# Antibody Recognition of a Bacillaceae Flavodoxin Domain-Containing Protein

Target, a flavodoxin domain-containing protein from Bacillaceae (residues unprefixed): MKALILYASASATKNTKEIARLIFEEMQASGIETDCFSIREFDELEAIKNYDIVVVGTYSWGNGRIPRQMRRLAEYFEENPDKTLVTGVFGSGDTFYPKFCGAVDEFKALLADKTNLAVTLKVELFPQERDIAKMGKFVELLKARCQSL

Starting Fv (heavy chain H:, light chain L:, each numbered sequentially): VH: DVQLQESGPSLVKPSQTLSLTCSVTGDSILNDYNSWIRKFPGNRLEYMGYVDGDDETVYNPSLKSRISITRDTSKNQYYLDLNSVTTEDTATYYCANNDLEYWGQGTLVTVSA VL: DIVLTQSPATLSVTPGNSVSLSCRASQSVTDYLHWYQQKSHESPRLLIKYASTRESGIPSRFRGRGRGTRFRLSINSVETEDFGMYFCQQDKGDHDTFGGGTKLEIK

Structure prediction before any mutation:
């Protein structure tokens, strides 16, 4: 099985990028061949079709909606439903704002409708040791869902 | 309490560059979409563009050859430069945050010889 | 560009009556459609975000509905402070666009 991690992170704090890195390490440790890209590095979205697992990482600071750089990815899933594609969503947010990790919830709704969504993970700000344990479970659930197909 | 305030000249001559500043208080511009919008006589709104948290810009295609949006995060300010203006650029210029939830008061810029 | 067409251009109403304003997008914006009010000499005020979510402090008489290409803003029992311009805006496409506006005026 082969996995793809696509993420967007605000440049100043890099919270979502760090979560992506930690999940990438967990996937490699679990024996899953994994590619990890910022959405800006991933030009041809049709290449998503080459993967068994796709993981979306997004930030939600401020407005709680999908950031503009991730909107073309959301559009891809709207237009290309595939219930055999196992997906996951993760992201960071700030509980100070009313819509904590709202972009994660928005991608969750989209991917649950259009794909085989297995798991979501919300992290407050920079990932802590307790969050790292959740990343292991996140990967375990993705792998199990893919194996049950 | 988020506030945005536009500043700059109210009168600019044709062929010159229109330069405006948006000063933001109560929140950081660092991880946001920092937008400019203008309202023409006759109540037509035009989204001009933004600069984002990675200093990437997206501009209205009709303005792309003439517009520059930049920022200075140490001053919590962002800027509009519109080159080669004509009388058709006369408008009230607004700065606004990502959701267009908070707007400045607007500044009328008249382009006249 | 995603073109937003608002209708009617002008809507005359007696206070206490209800109205509905239309915004049509040239292609789907899903729910990335927002409504603004602008009174004379004021900045635009966000009313409804994401088609149907009222912004904090907006009276419940304002309701948004729609998804895709067709959207409506309803104002139940119009009050005198509601008169002014109403704009729709989308942020789904490559860049934001605004509708041409609807002027709500006293009959």
């Amino acid at each position: 099985m082969k996995a793809l991690i696509l993420y967007a992170s605000a440049s100043a704090t890099k919270n979502t990028k760090e979560i992506a890195r930690l999940i990438f390490e967990e996937m490699q440790a679990s024996g899953i061949e994994t590619d990890c890209f910022s959405i800006r590095e991933f030009d041809e979205l049709e290449a998503i079709k080459n993967y068994d697992i796709v993981v979306v990482g997004t930030y939600s600071w401020g407005n709680g909606r999908i950031p503009r750089q991730m909107r073309r990815l959301a559009e891809y899933f709207e237009e290309n439903p595939d219930k055999t594609l196992v997906t996951g969503v993760f992201g960071s947010g700030d509980t100070f704002y009313p819509k904590f990790c709202g972009a994660v919830d928005e991608f969750k709704a989209l991917l649950a409708d259009k794909t085989n969504l297995a798991v979501t993970l919300k992290v407050e700000l920079f990932p802590q040791e307790r969050d790292i344990a959740k990343m292991g479970k996140f990967v375990e659930l993705l792998k199990a869902r893919c194996q049950s197909l | 309490d988020v506030q945005l305030q536009e500043s700059g000249p109210s009168l600019v001559k044709p062929s010159q560059t229109l330069s405006l500043t948006c000063s933001v208080t109560g929140d950081s511009i660092l991880n946001d979409y920092n937008s400019w919008i203008r309202k023409f006589p006759g109540n037509r709104l035009e989204y001009m563009g933004y600069v984002d948290g990675d200093d990437e810009t997206v501009y209205n295609p009709s303005l792309k050859s003439r517009i520059s949006i930049t920022r200075d995060t140490s001053k919590n300010q962002y800027y509009l430069d519109l080159n080669s203006v004509t009388t058709e650029d006369t408008a009230t210029y607004y700065c606004a945050n990502n959701d267009l939830e908070y707007w400045g008061q607007g500044t009328l810029v008249t382009v006249s010889a | 560009d995603i073109v937003l067409t608002q209708s009617p251009a002008t809507l005359s109403v007696t206070p206490g009556n209800s109205v509905s304003l239309s915004c049509r997008a040239s292609q789907s914006v899903t729910d990335y459609l927002h409504w603004y009010q602008q009174k004379s000499h004021e900045s635009p005020r966000l009313l409804i975000k994401y088609a149907s979510t009222r912004e904090s402090g907006i009276p419940s008489r304002f309701r948004g509905r729609g998804r895709g290409t067709r959207f409506r803003l309803s104002i139940n029992s119009v009050e005198t402070e509601d008169f002014g311009m109403y704009f729709c805006q989308q942020d789904k496409g490559d860049h934001d666009t605004f509708g041409g506006g609807t002027k709500l005026e006293i009959k």

All structures and outcomes here were predicted computationally and have not been tested by experiment.

## H:G53D and H:N98D

In CDR-H2, the backbone of H:G53 hydrogen-bonded to S11, while H:N98 in CDR-H3 had no stable contact. In summary, the pair was a predicted setback. The mutant could not be placed reliably on the target. A side chain at H:53 may have crowded the S11 loop.

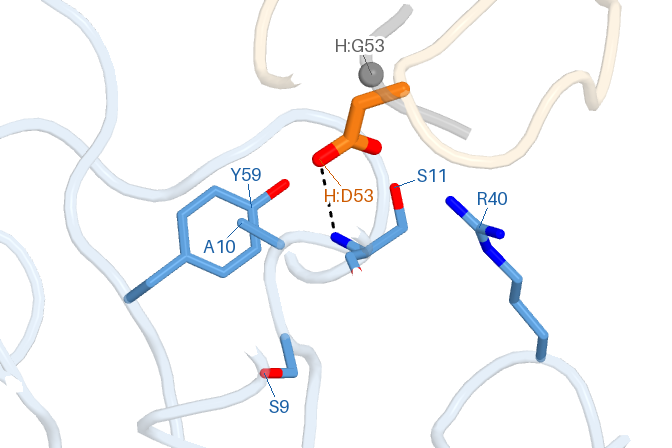
H:G53D near S11 and R40, with the old side chain gray, the new one orange and target residues blue. Here and below, any dashes link polar atoms that lie close in one sampled model; the text goes by what most predictions agree on, which may be fewer bonds.

## H:L30I and L:K92M

H:L30 in CDR-H1 grazed A12, and L:K92 in CDR-L3 grazed R71 and E75. The mutant showed better predicted binding and became the working design. H:I30 made no lasting contact, but L:M92 packed against A74 and E75, and H:D99 switched its hydrogen bond from N63 to W61. Methionine may have suited this helix by offering a nonpolar surface without a positive charge beside R71.

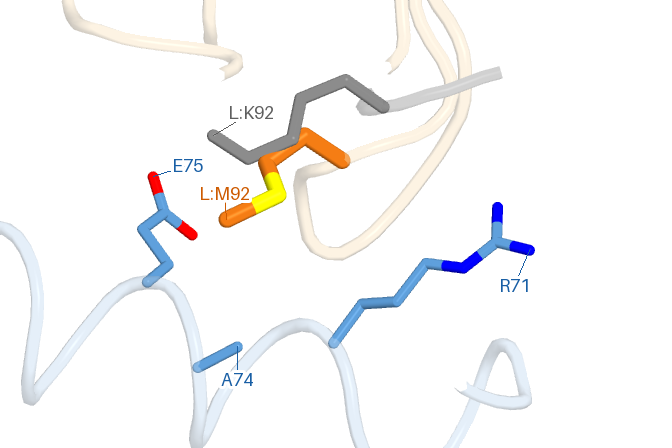
L:K92M beside R71, A74 and E75.

## H:Y33K and L:Y32F

H:Y33 lay against W61 and R68 and hydrogen-bonded to Y59. L:Y32 in CDR-L1 packed against R65, R71 and E106, bonding to E106 and the I66 backbone. These substitutions sharply reduced predicted binding, and no reliable binding mode emerged. Lysine probably clashed in charge with R68, while phenylalanine lacked the hydrogen-bonding hydroxyl.

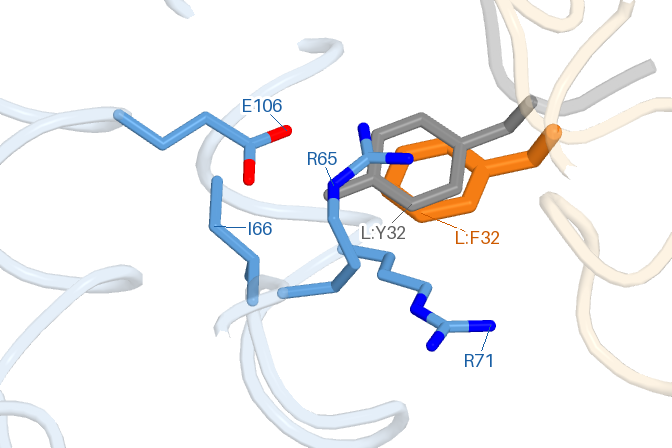
L:Y32F among R65, I66, R71 and E106.

## H:N31D and H:N98P

H:N31 brushed S11, A12 and W61, and H:N98 by now rested on W61. The predicted result was an improvement, and both substitutions entered the working design. H:D31 only brushed W61, H:P98 kept the packing, and H:D99 gained a salt bridge to R68. Proline may have stiffened CDR-H3 in a shape that presented this aspartate well.

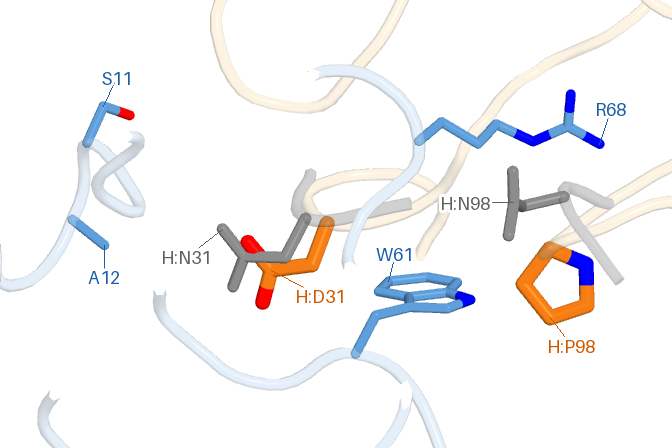
H:N31D and H:N98P with S11, A12, W61 and R68.

## H:D32S and L:G93R

H:D32 had only marginal contact with W61, as did L:G93 with E75. This mutant showed stronger predicted binding and became the working design. H:S32 stayed peripheral, but L:R93 packed against E75 and formed a salt bridge with it. H:D31 also settled against A10 and S11, although L:Q27 and L:Y32 lost hydrogen bonds to E75 and I66, respectively. Charge pairing on the acidic part of the helix and a closer CDR-H1 fit could each have contributed.

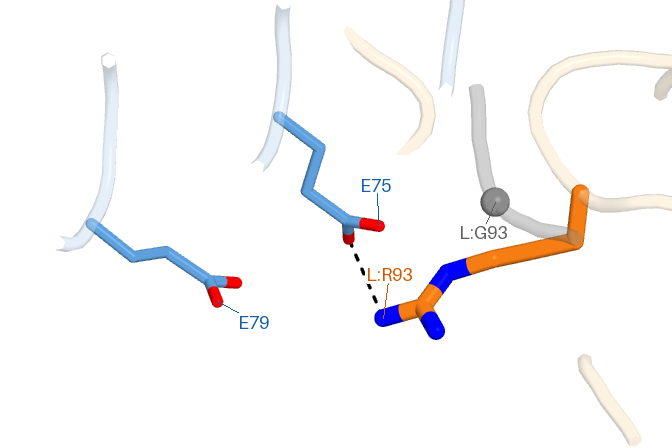
L:G93R near E75 and E79.

## H:D52Y and L:D91E

H:D52 formed a salt bridge with R40, and L:D91 did so with R68 and R71. The pair greatly weakened predicted binding. L:E91 preserved its salt bridges, whereas H:Y52 traded R40 for Y59 and Q69, and H:D31 stopped packing against A10 and S11. Losing the charge partner of R40 was a plausible cause, though the longer glutamate may also have shifted the fit.

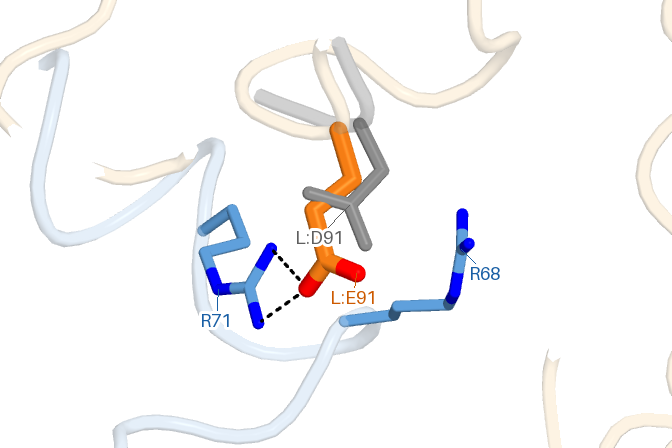
L:D91E with R68 and R71.

## H:Y50D and L:Y50H

H:Y50 hydrogen-bonded to R40 and lay against R68, while L:Y50 in CDR-L2 covered N63 and R65. The predicted outcome was a major setback, with no dependable placement on the target. Tyrosine offers arginine a broad aromatic face, which aspartate and the smaller histidine probably could not replace.

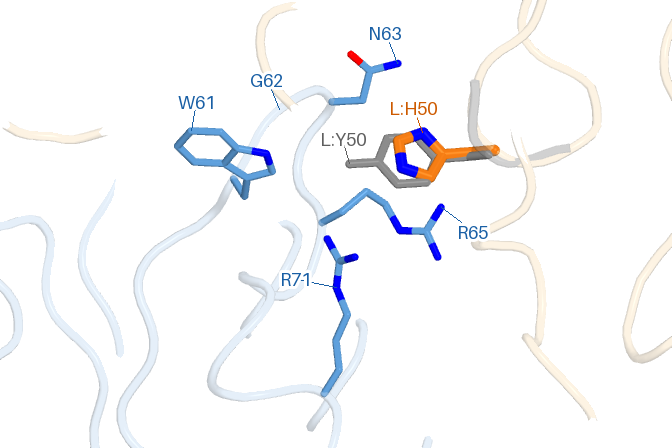
L:Y50H near N63 and R65, with the mutant laid onto the earlier design's pose.

## H:S32T and H:L100R

H:S32 lightly touched W61, and H:L100 lightly touched R68. The mutant showed much poorer predicted binding. H:T32 remained marginal and H:R100 found no steady partner, while H:D31 and H:G53 lost hydrogen bonds to S11. A positive charge near R68, or a branched side chain in CDR-H1, may have displaced the heavy-chain loops.

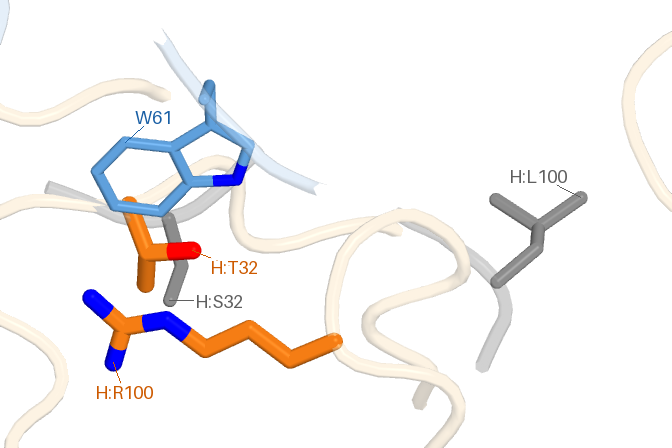
H:L100R and H:S32T with W61, the old binder laid onto the new pose.

## H:L100F and L:D91T

H:L100 skimmed R68, while L:D91 paired with the charges of R68 and R71. These substitutions reduced predicted binding. H:F100 added no real contact. L:T91 still packed against R68 and hydrogen-bonded to R71, but the salt bridges were gone, and H:D31 loosened from A10 and S11. A neutral hydroxyl seemed a poor replacement for a carboxylate between arginines.

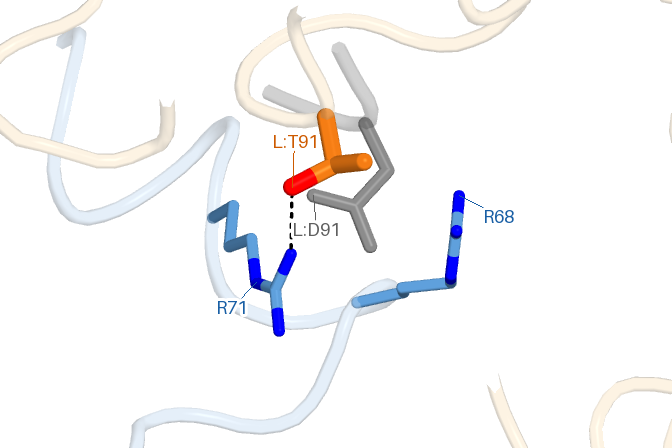
L:D91T beside R68 and R71.

## H:I30W and L:Y50Q

H:I30 had come to rest on A12, and L:Y50 lay over N63 and R65. In summary, the pair was a large predicted setback. H:W30 still met A12, but L:Q50 retained only R65, and H:D31 lost its hold on A10 and S11. New salt bridges from H:D99 and H:E101 to R65 did not compensate. The bulky tryptophan or the missing tyrosine ring may have disturbed the fit.

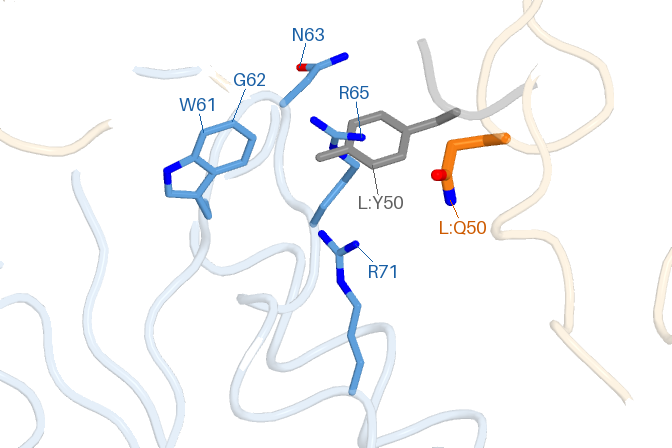
L:Y50Q near W61, N63 and R65.

## H:Y33E and L:D91Q

H:Y33 packed against W61 and R68 and hydrogen-bonded to Q69 and the R68 backbone. L:D91 made salt bridges with R68 and R71. The mutant showed far weaker predicted binding. H:E33 paired with R68 but gave up the tyrosine's contacts, and L:Q91 kept only a backbone hydrogen bond to R71. Since lysine at H:33 had also accompanied a large loss, this site probably needed the ring more than a charge.

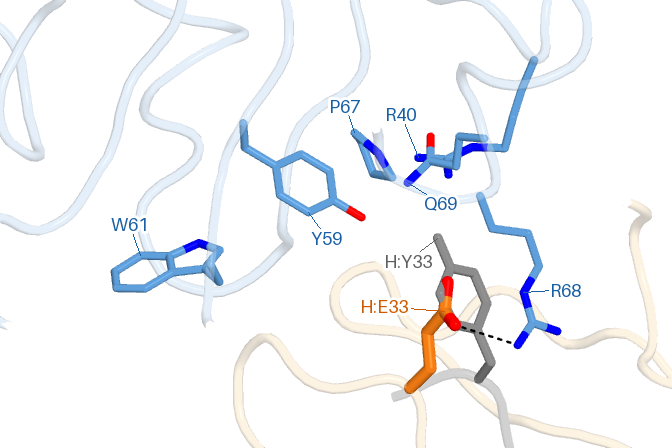
H:Y33E among Y59, W61, R68 and Q69.

## H:D31W and L:Y32D

H:D31 nestled against A10, S11 and A12, hydrogen-bonding to the loop's backbone. L:Y32 packed against R65 and R71 and bonded to E106. The pair cut predicted binding severely, leaving the orientation of the Fv uncertain. Tryptophan was probably too large for the loop, while aspartate removed a ring and may have repelled E106.

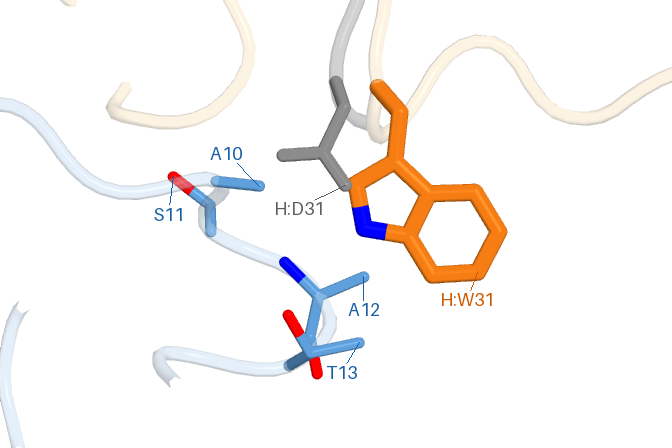
H:D31W at A10, S11 and A12, with the mutant laid onto the earlier design's pose.

## H:S32Q and H:D52A

H:S32 sat at the edge of W61, and H:D52 paired with R40. The predicted result was a setback. Both new residues merely grazed W61, and H:D31 moved toward it, losing its hydrogen bonds to S11 and A12. Because alanine added no bulk, the missing R40 salt bridge was a likelier cost at H:52 than crowding, though H:Q32 may have shared responsibility.

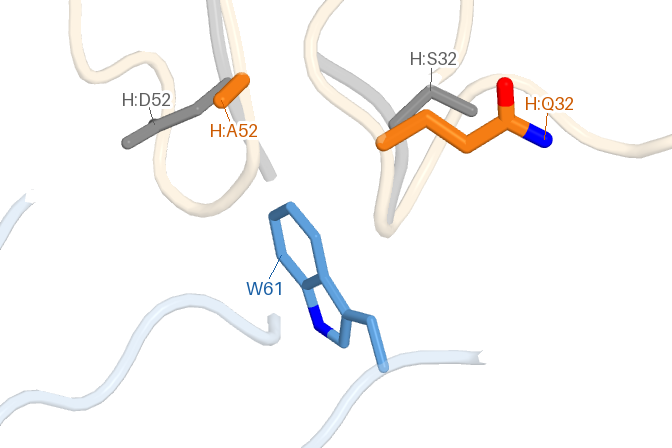
H:D52A and H:S32Q with W61, the old binder laid onto the new pose.

## H:D52W and L:D94E

H:D52 held R40 by a salt bridge, whereas L:D94 had no regular partner. The mutant showed poorer predicted binding. H:W52 packed against Y59 and Q69, and L:E94 reached R68, but the hydrogen bonds from H:D54 to S11 and H:D99 to W61 disappeared. As with tyrosine, aromatic packing at H:52 apparently did not repay the lost pairing with R40.

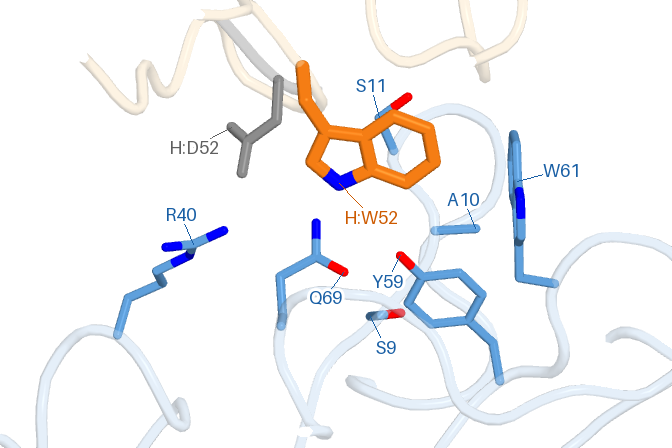
H:D52W among R40, Y59, W61 and Q69.

## H:G53L and L:D91Q

H:G53 bonded through its backbone to S11, and L:D91 offset the charges of R68 and R71. These substitutions lowered predicted binding. H:L53 packed against A10 without the S11 bond, and H:D31 withdrew from A10 and A12, suggesting crowding. L:Q91 hydrogen-bonded to R71 but could not form salt bridges, probably a further cost.

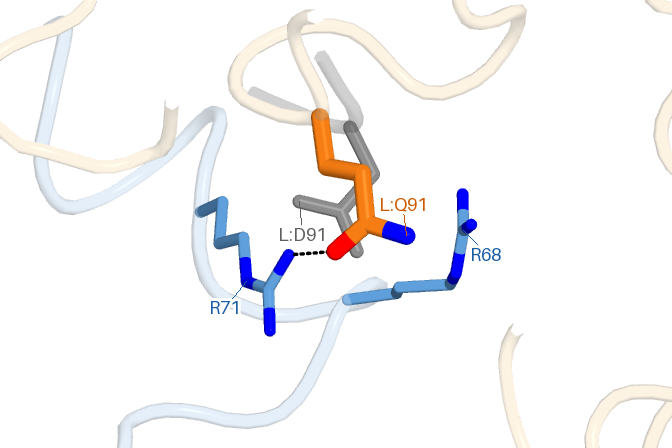
L:D91Q with R68 and R71.

## What the target favors

The best design combined H:L30I, H:N31D, H:D32S, H:N98P, L:K92M and L:G93R. Its predicted binding far exceeded that of the starting Fv, although the interface was modelled with only moderate confidence.

Final Fv: VH: DVQLQESGPSLVKPSQTLSLTCSVTGDSIIDSYNSWIRKFPGNRLEYMGYVDGDDETVYNPSLKSRISITRDTSKNQYYLDLNSVTTEDTATYYCANPDLEYWGQGTLVTVSA VL: DIVLTQSPATLSVTPGNSVSLSCRASQSVTDYLHWYQQKSHESPRLLIKYASTRESGIPSRFRGRGRGTRFRLSINSVETEDFGMYFCQQDMRDHDTFGGGTKLEIK

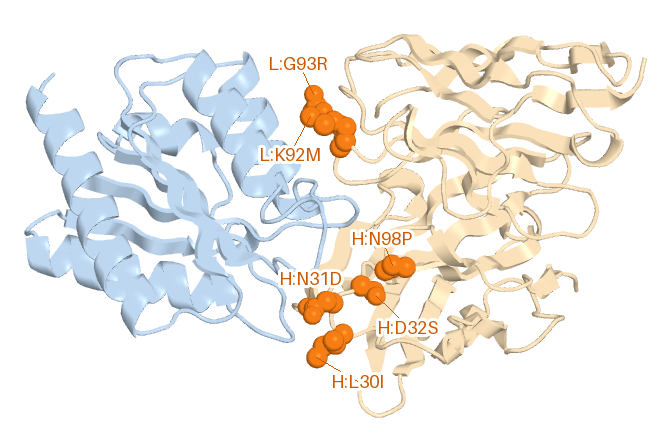
The final complex, with the target pale blue, the binder pale orange and side chains that differ from the start as orange spheres.

Because substitutions came in pairs, individual roles remain inferences. The predictions favor meeting this arginine-rich surface with aspartates: H:D52 for R40, L:D31 for R65, L:D91 for R68 and R71, and H:D99 and L:D96 for R68. They also favor tyrosines at H:33, H:50, L:32 and L:50, whose rings pack against the arginines and W61. The acidic E75 appears to suit a basic partner, L:R93, with methionine alongside at L:92. The A10–A12 loop appears to suit compact residues that hydrogen-bond to it, namely H:D31, H:G53 and H:D54, while H:P98 packs against W61.

The predictions argue against adding bulk beside that loop, placing positive charge near R68, neutralizing H:52 or L:91, or trading a tyrosine ring for a charge.